Engineer: The target is a response regulator from Chryseobacterium.

Target sequence: MNKNKIMIFDDNYATFKVLQDILEQENYVVQSQDKNKDAVKQIEQFAPDIVIVDMLNSLSGFGIIKKIREQQTLKKLPVIAVSIDSLKRKEAFEAGADCFIGKPFGLDDLYSTLFSLAHRRASDNC

Starting minibinder: SRPHRPGLTKEEIAAEDESDEAAEVFLRFRRRARALKGGQRPTREDVVRAAEAAGDPELLRLAMMFINEAMPPQ

Structure prediction before any mutation:
């Protein structure tokens, strides 16, 4: 399975810009949220292989993950939750996230997490 | 160059502008480091060296803000 499309739900423009550039250099196709559109509709239109969700997103990271898991067609879509607040880890997994990375996270943690999802390998973040 | 959220103080707007600038400066030096490394993923040290080579203390300060976040020391 080709896992190269990533959708990012993160309100922080600087963080998204850095992630987009770096992931595109790694041959991912990356799209950011449009706050004026429904999250599930955007996901269905872009058809990402992985979604990254900031738990402190103004659209509610918990809510975005729950909506994804409520869609039968998206039930198995890999979701990486990120948050500056480590207490959001339990909430993220309860909503249905597959992985959690605390911010600030090093790029090596991101690369390792993406690799684990693509290869079904154990990771401390998953 | 992007609109800021409504309700931010002048101080909060300035912080967002600086963060955006730091991100751009970081990406500039990371791309430079990657080019010097033949297109391979640069290490933290590779990026720091590229930023230091520019010889501009303000650019180095801005780059280090993001380097420390995205590529923390081991």

Analyst: All structures and outcomes here are computed predictions, untested by experiment.

Engineer: Is p.Phe26Ile, in the binder's first helix, enhancing, neutral or detrimental?

Analyst: Strongly detrimental, as predicted. Phe26 rests against target Val18, and the mutant has no reliable pose. A shorter, branched side chain probably cannot replace the ring.

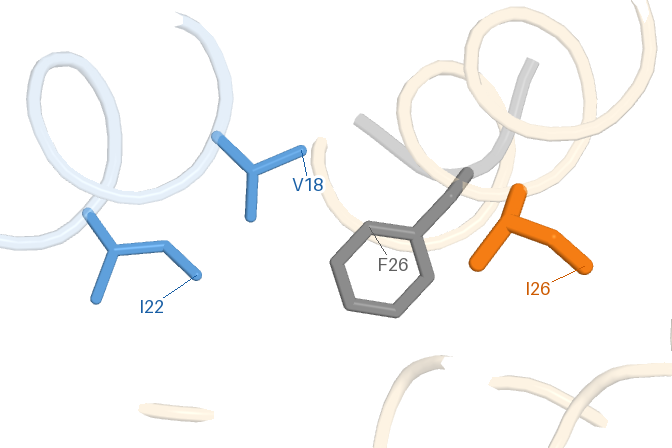
p.Phe26Ile overlaid on the incumbent's pose near target Val18 and Ile22, with the old side chain gray, the new orange and target residues blue. In every panel, a dashed line is a polar contact in that particular model; some don't hold up in repeat predictions, and the text doesn't count them.

Engineer: Does p.Arg34Leu, further along that helix, damage the interface?

Analyst: No, predicted binding holds. Leucine gives up arginine's hydrogen bond to target Gln25 but still leans on that residue. The starting design stays.

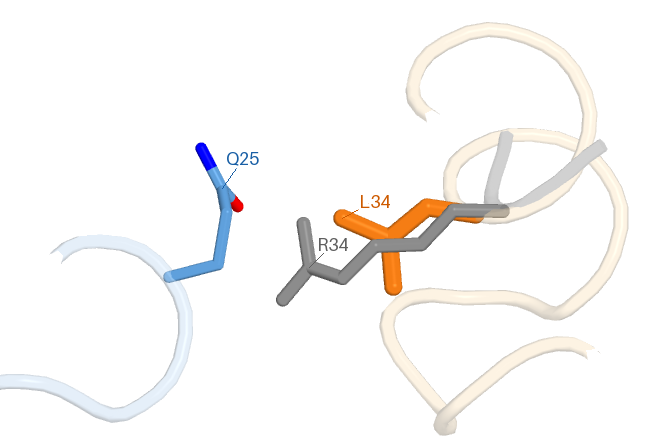
p.Arg34Leu beside target Gln25.

Engineer: Does the first-helix mutant p.Arg30Ser bind more tightly or more loosely?

Analyst: More tightly, by prediction, and it becomes the incumbent. Arg30 contacts target Ile22 and hydrogen-bonds to target Gln25 and Tyr111; serine only grazes Ile22 and Gln25. However, binder Phe26 and Leu27 now reach Ile22, and binder Glu24 hydrogen-bonds to target Tyr13. Removing arginine may let the helix settle.

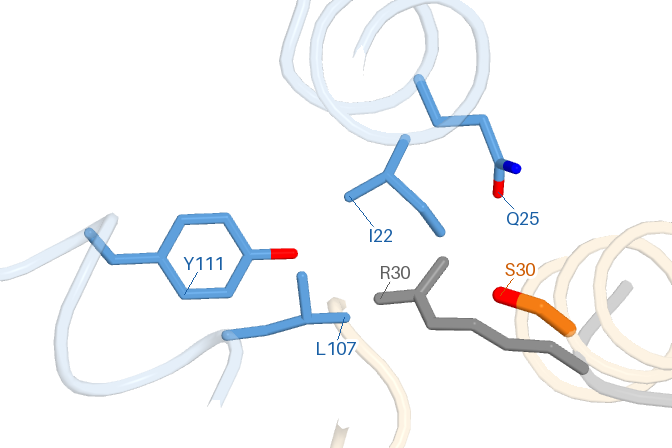
p.Arg30Ser with target Ile22, Gln25, Leu107 and Tyr111.

Engineer: Do p.Phe26Leu and p.Leu27Lys together strengthen, weaken or preserve binding?

Analyst: They weaken it greatly, by this estimate. Both original residues cover target Val18 and Ile22, with Leu27 also meeting target Lys17 and Asp21. No dependable pose emerges, and neither substitution can be blamed individually.

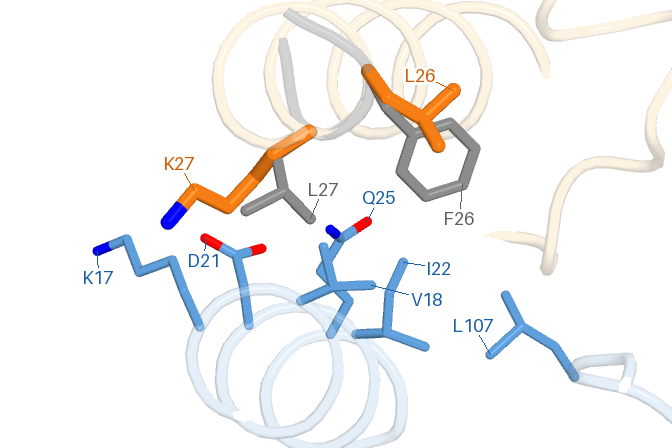
p.Phe26Leu and p.Leu27Lys overlaid on the incumbent's pose near target Val18, Asp21 and Ile22.

Engineer: Plainly, does p.Arg34Gln help or harm?

Analyst: It harms predicted binding badly. In this incumbent, Arg34 has a salt bridge to target Glu26 besides its hydrogen bond to target Gln25. Glutamine keeps neither, merely resting on Gln25, and binder Glu24 loses its bond to target Tyr13. Charge may matter more now than when leucine was tolerated.

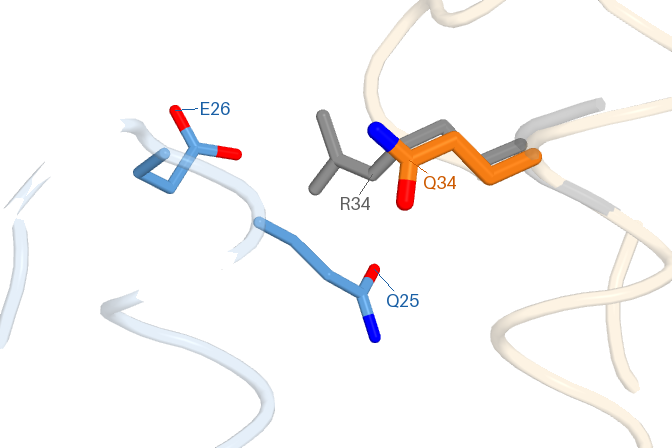
p.Arg34Gln beside target Gln25 and Glu26.

Engineer: Is p.Ala70Leu, in the third helix, affinity-maturing?

Analyst: Yes, predicted affinity rises, making this the incumbent. Leucine retains alanine's packing and backbone hydrogen bond with target Leu107 and extends to target Val18, plausibly filling hydrophobic space. Binder Glu24 trades target Tyr13 for a salt bridge with target Lys17, while binder Glu69 eases off target Pro104.

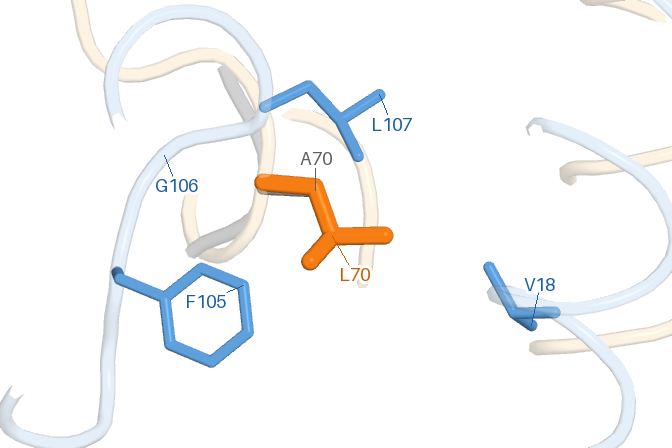
p.Ala70Leu among target Val18, Phe105, Gly106 and Leu107.

Engineer: How would you classify p.Ser19Ala, in the first helix?

Analyst: Neutral in the prediction, so the incumbent stays. Either residue only brushes target Ala14, leaving little to gain or lose.

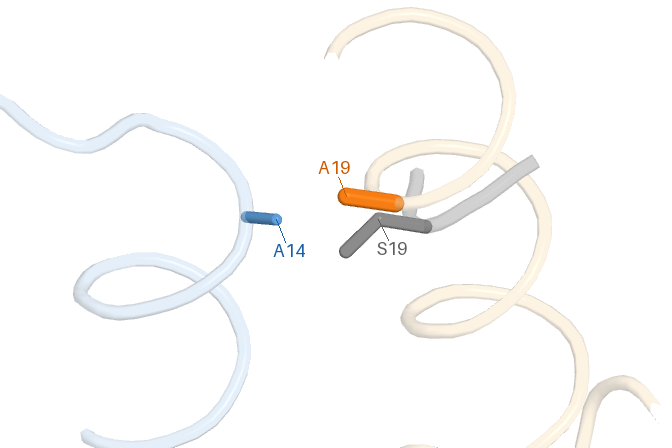
p.Ser19Ala near target Ala14.

Engineer: Do p.Arg41Tyr, in a loop, and p.Glu69Trp, in the third helix, damage the interface?

Analyst: Yes, predicted binding suffers severely. Tyr41 keeps target Tyr111 and adds target Leu107, but forfeits arginine's salt bridge to target Glu26. Trp69 lies against target Thr15 and Pro104, where glutamate made little contact. The lost charge pair may outweigh the added packing, though the substitutions are not separated.

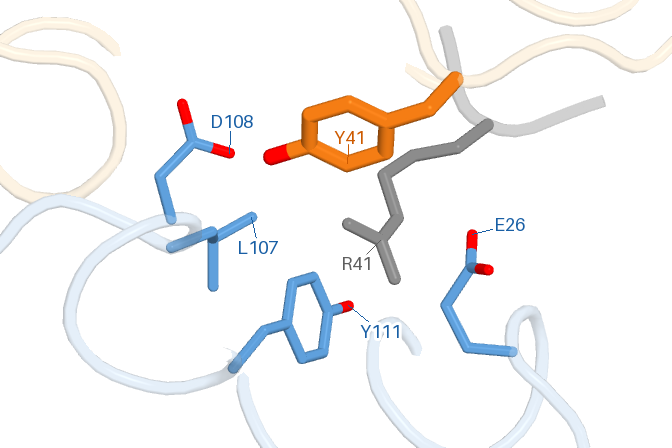
p.Arg41Tyr with target Glu26, Leu107, Asp108 and Tyr111.

Engineer: Is binding tighter or looser with p.Arg41Asn alone?

Analyst: Looser, as modelled. Asparagine hydrogen-bonds to target Glu26 but lacks the salt bridge and the packing on Glu26 and target Tyr111. New contacts from binder Phe66 to target Thr15 and binder Leu70 to target Phe105 do not compensate. Length and positive charge both seem useful here.

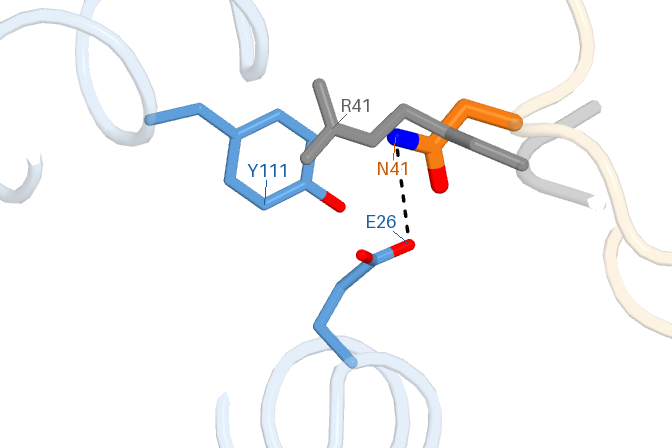
p.Arg41Asn with target Glu26 and Tyr111.

Engineer: What is your best estimate for p.Arg34Glu?

Analyst: Weaker binding, by this estimate. Glutamate scarcely reaches target Gln25 and replaces the salt bridge to target Glu26 with likely repulsion. Binder Glu24 and Arg41 also lose contacts, though binder Phe66 and Glu69 gain target Thr15. The contacts do not explain why glutamine fares worse still.

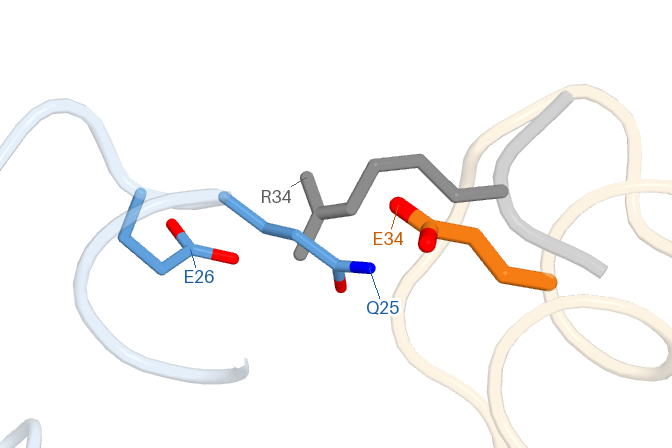
p.Arg34Glu beside target Gln25 and Glu26.

Engineer: Do p.Leu27Lys and p.Ser30Tyr together help or harm?

Analyst: They help predicted binding, and both carry forward. Where serine hardly made contact, Tyr30 fits against target Ile22, Gln25 and Leu107 and hydrogen-bonds to target Tyr111. Lys27 keeps target Val18 and Asp21 but releases Ile22. Binder Phe66 and Glu69 gain target Thr15, while binder Asp20, Glu24 and Arg34 shed contacts. Tyrosine's fit is a tempting explanation, but neither substitution is isolated.

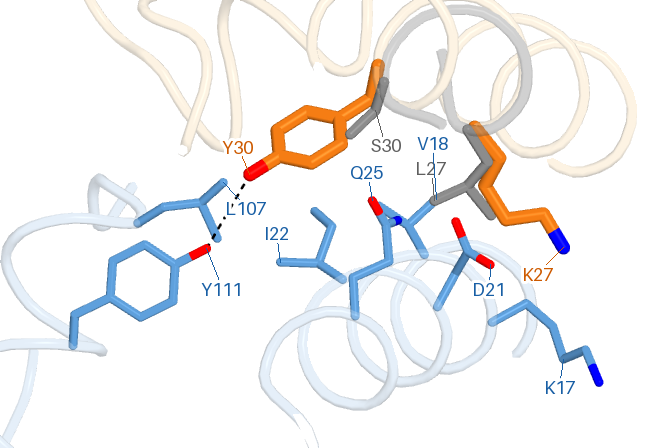
p.Leu27Lys and p.Ser30Tyr with target Val18, Asp21, Ile22, Gln25, Leu107 and Tyr111.

Engineer: Would p.Phe26Asp mature affinity?

Analyst: No, predicted affinity erodes sharply, and no credible pose remains. Aspartate presumably brings an unwelcome charge to target Val18 and Ile22, which the ring covers.

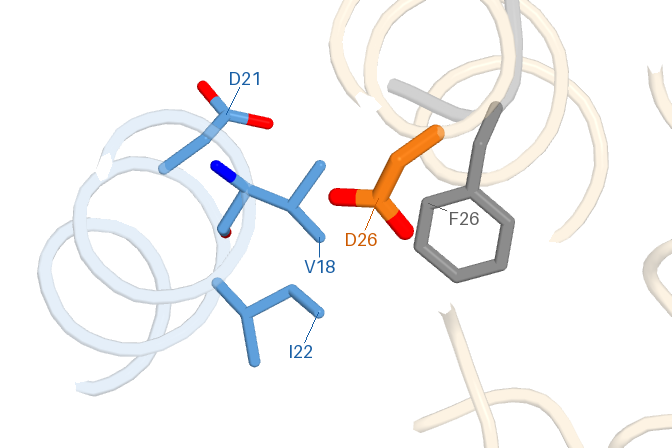
p.Phe26Asp overlaid on the incumbent's pose near target Val18, Asp21 and Ile22.

Engineer: Classify p.Asp20Arg with p.Arg31Glu, both in the first helix.

Analyst: Highly detrimental, by prediction. Binder position 20 stays marginal to target Tyr13 and Ala14. Glu31 loses arginine's salt bridge to target Asp21 and most contact with target Gln25. Binder Lys27 takes over Asp21, but binder Tyr30 loses Gln25 and its bond to target Tyr111. The reversal at 31 is the likelier cause, though unproven.

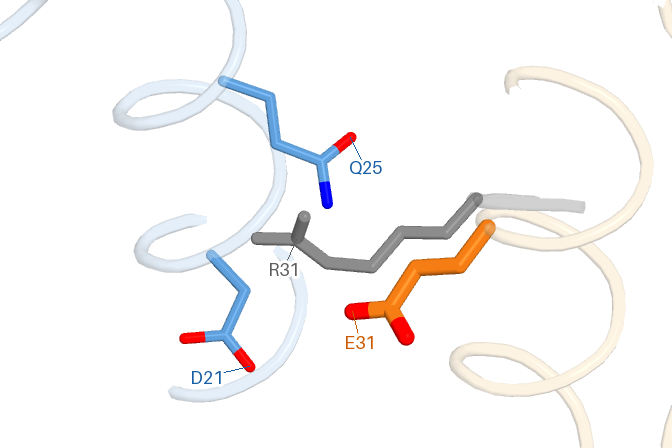
p.Arg31Glu with target Asp21 and Gln25.

Engineer: Does p.Arg34Ile damage the interface?

Analyst: Yes, binding is expected to suffer. Isoleucine still touches target Gln25 but cannot pair with target Glu26. Binder Tyr30 and Arg31 also slip off Gln25, suggesting that arginine supports its neighbors in this incumbent.

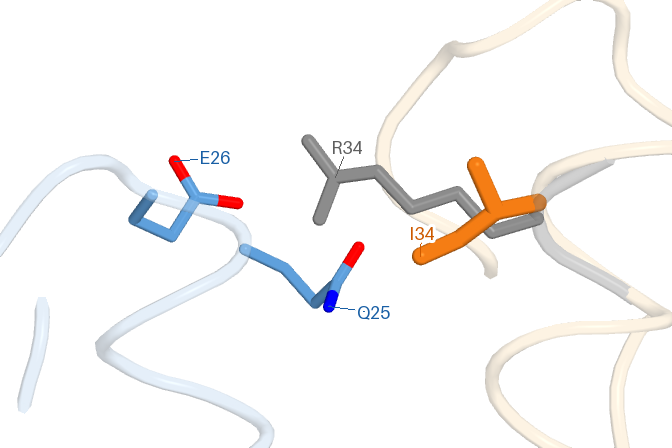
p.Arg34Ile beside target Gln25 and Glu26.

Engineer: Does the third-helix mutant p.Phe66Leu bind more tightly or more loosely?

Analyst: More loosely, as computed. Phenylalanine spans target Ala14, Thr15 and Val18, whereas leucine just skims Thr15. Binder Leu70 also loses its packing on target Leu107. This surface apparently needs the ring's reach.

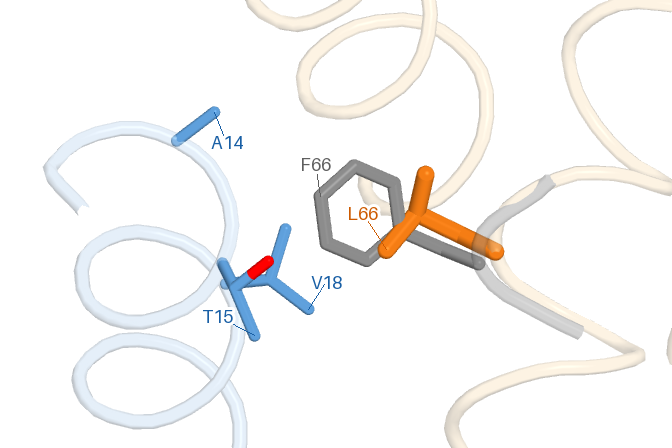
p.Phe66Leu with target Ala14, Thr15 and Val18.

Engineer: Does p.Phe26Trp strengthen, weaken or preserve binding?

Analyst: It weakens predicted binding. Tryptophan still covers target Val18 and Ile22, but binder Tyr30 loses Ile22, binder Arg41 packs less on target Glu26, and binder Glu69 loses its bond to target Thr15. The larger ring may displace its neighbors.

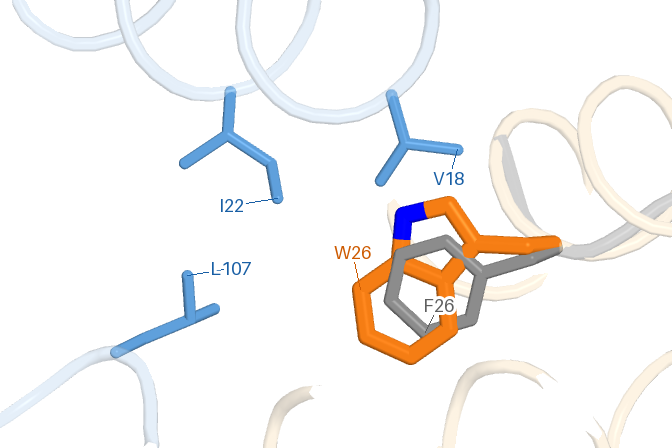
p.Phe26Trp with target Val18, Ile22 and Leu107.

Engineer: Does p.Ala23Phe, in the first helix, help or harm?

Analyst: It greatly harms predicted binding. Alanine sits against target Ala14, and the mutant has no trustworthy pose, probably because a ring cannot fit there.

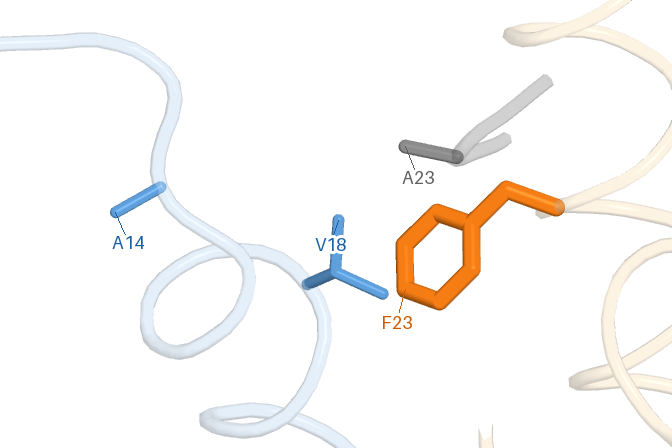
p.Ala23Phe near target Ala14 and Val18.

Engineer: Which design is best overall?

Analyst: The one carrying p.Leu27Lys, p.Arg30Tyr (by way of serine) and p.Ala70Leu. It is predicted to bind far better than the start, with a confidently modelled interface.

Final sequence: SRPHRPGLTKEEIAAEDESDEAAEVFKRFYRRARALKGGQRPTREDVVRAAEAAGDPELLRLAMMFINELMPPQ

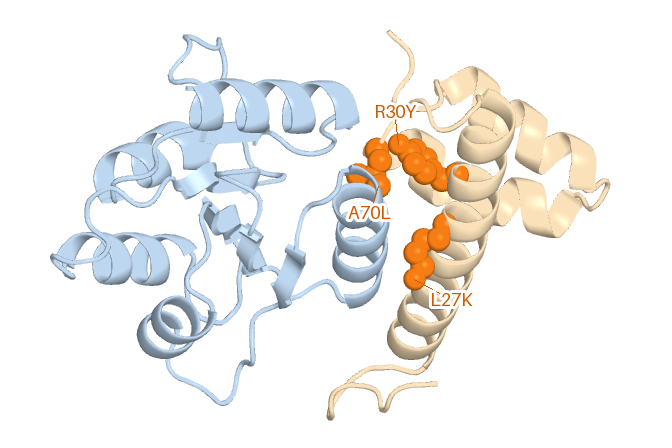
The final complex, with the target pale blue, the binder pale orange and side chains differing from the start as orange spheres.

Engineer: What does this target want from a binder?

Analyst: The predictions favor well-fitted hydrophobic residues around target Val18, Ile22 and Leu107: phenylalanine at binder positions 26 and 66, leucine at 70, and tyrosine at 30, accompanied by lysine at 27. Binder position 23 suits a small residue against target Ala14. They also favor arginine at binder position 31, facing target Asp21, and at 34 and 41, facing target Glu26. They disfavor bulk at 23, a smaller, larger or charged replacement at 26, shrinking 66, and removing or reversing the charges that pair with those target acids.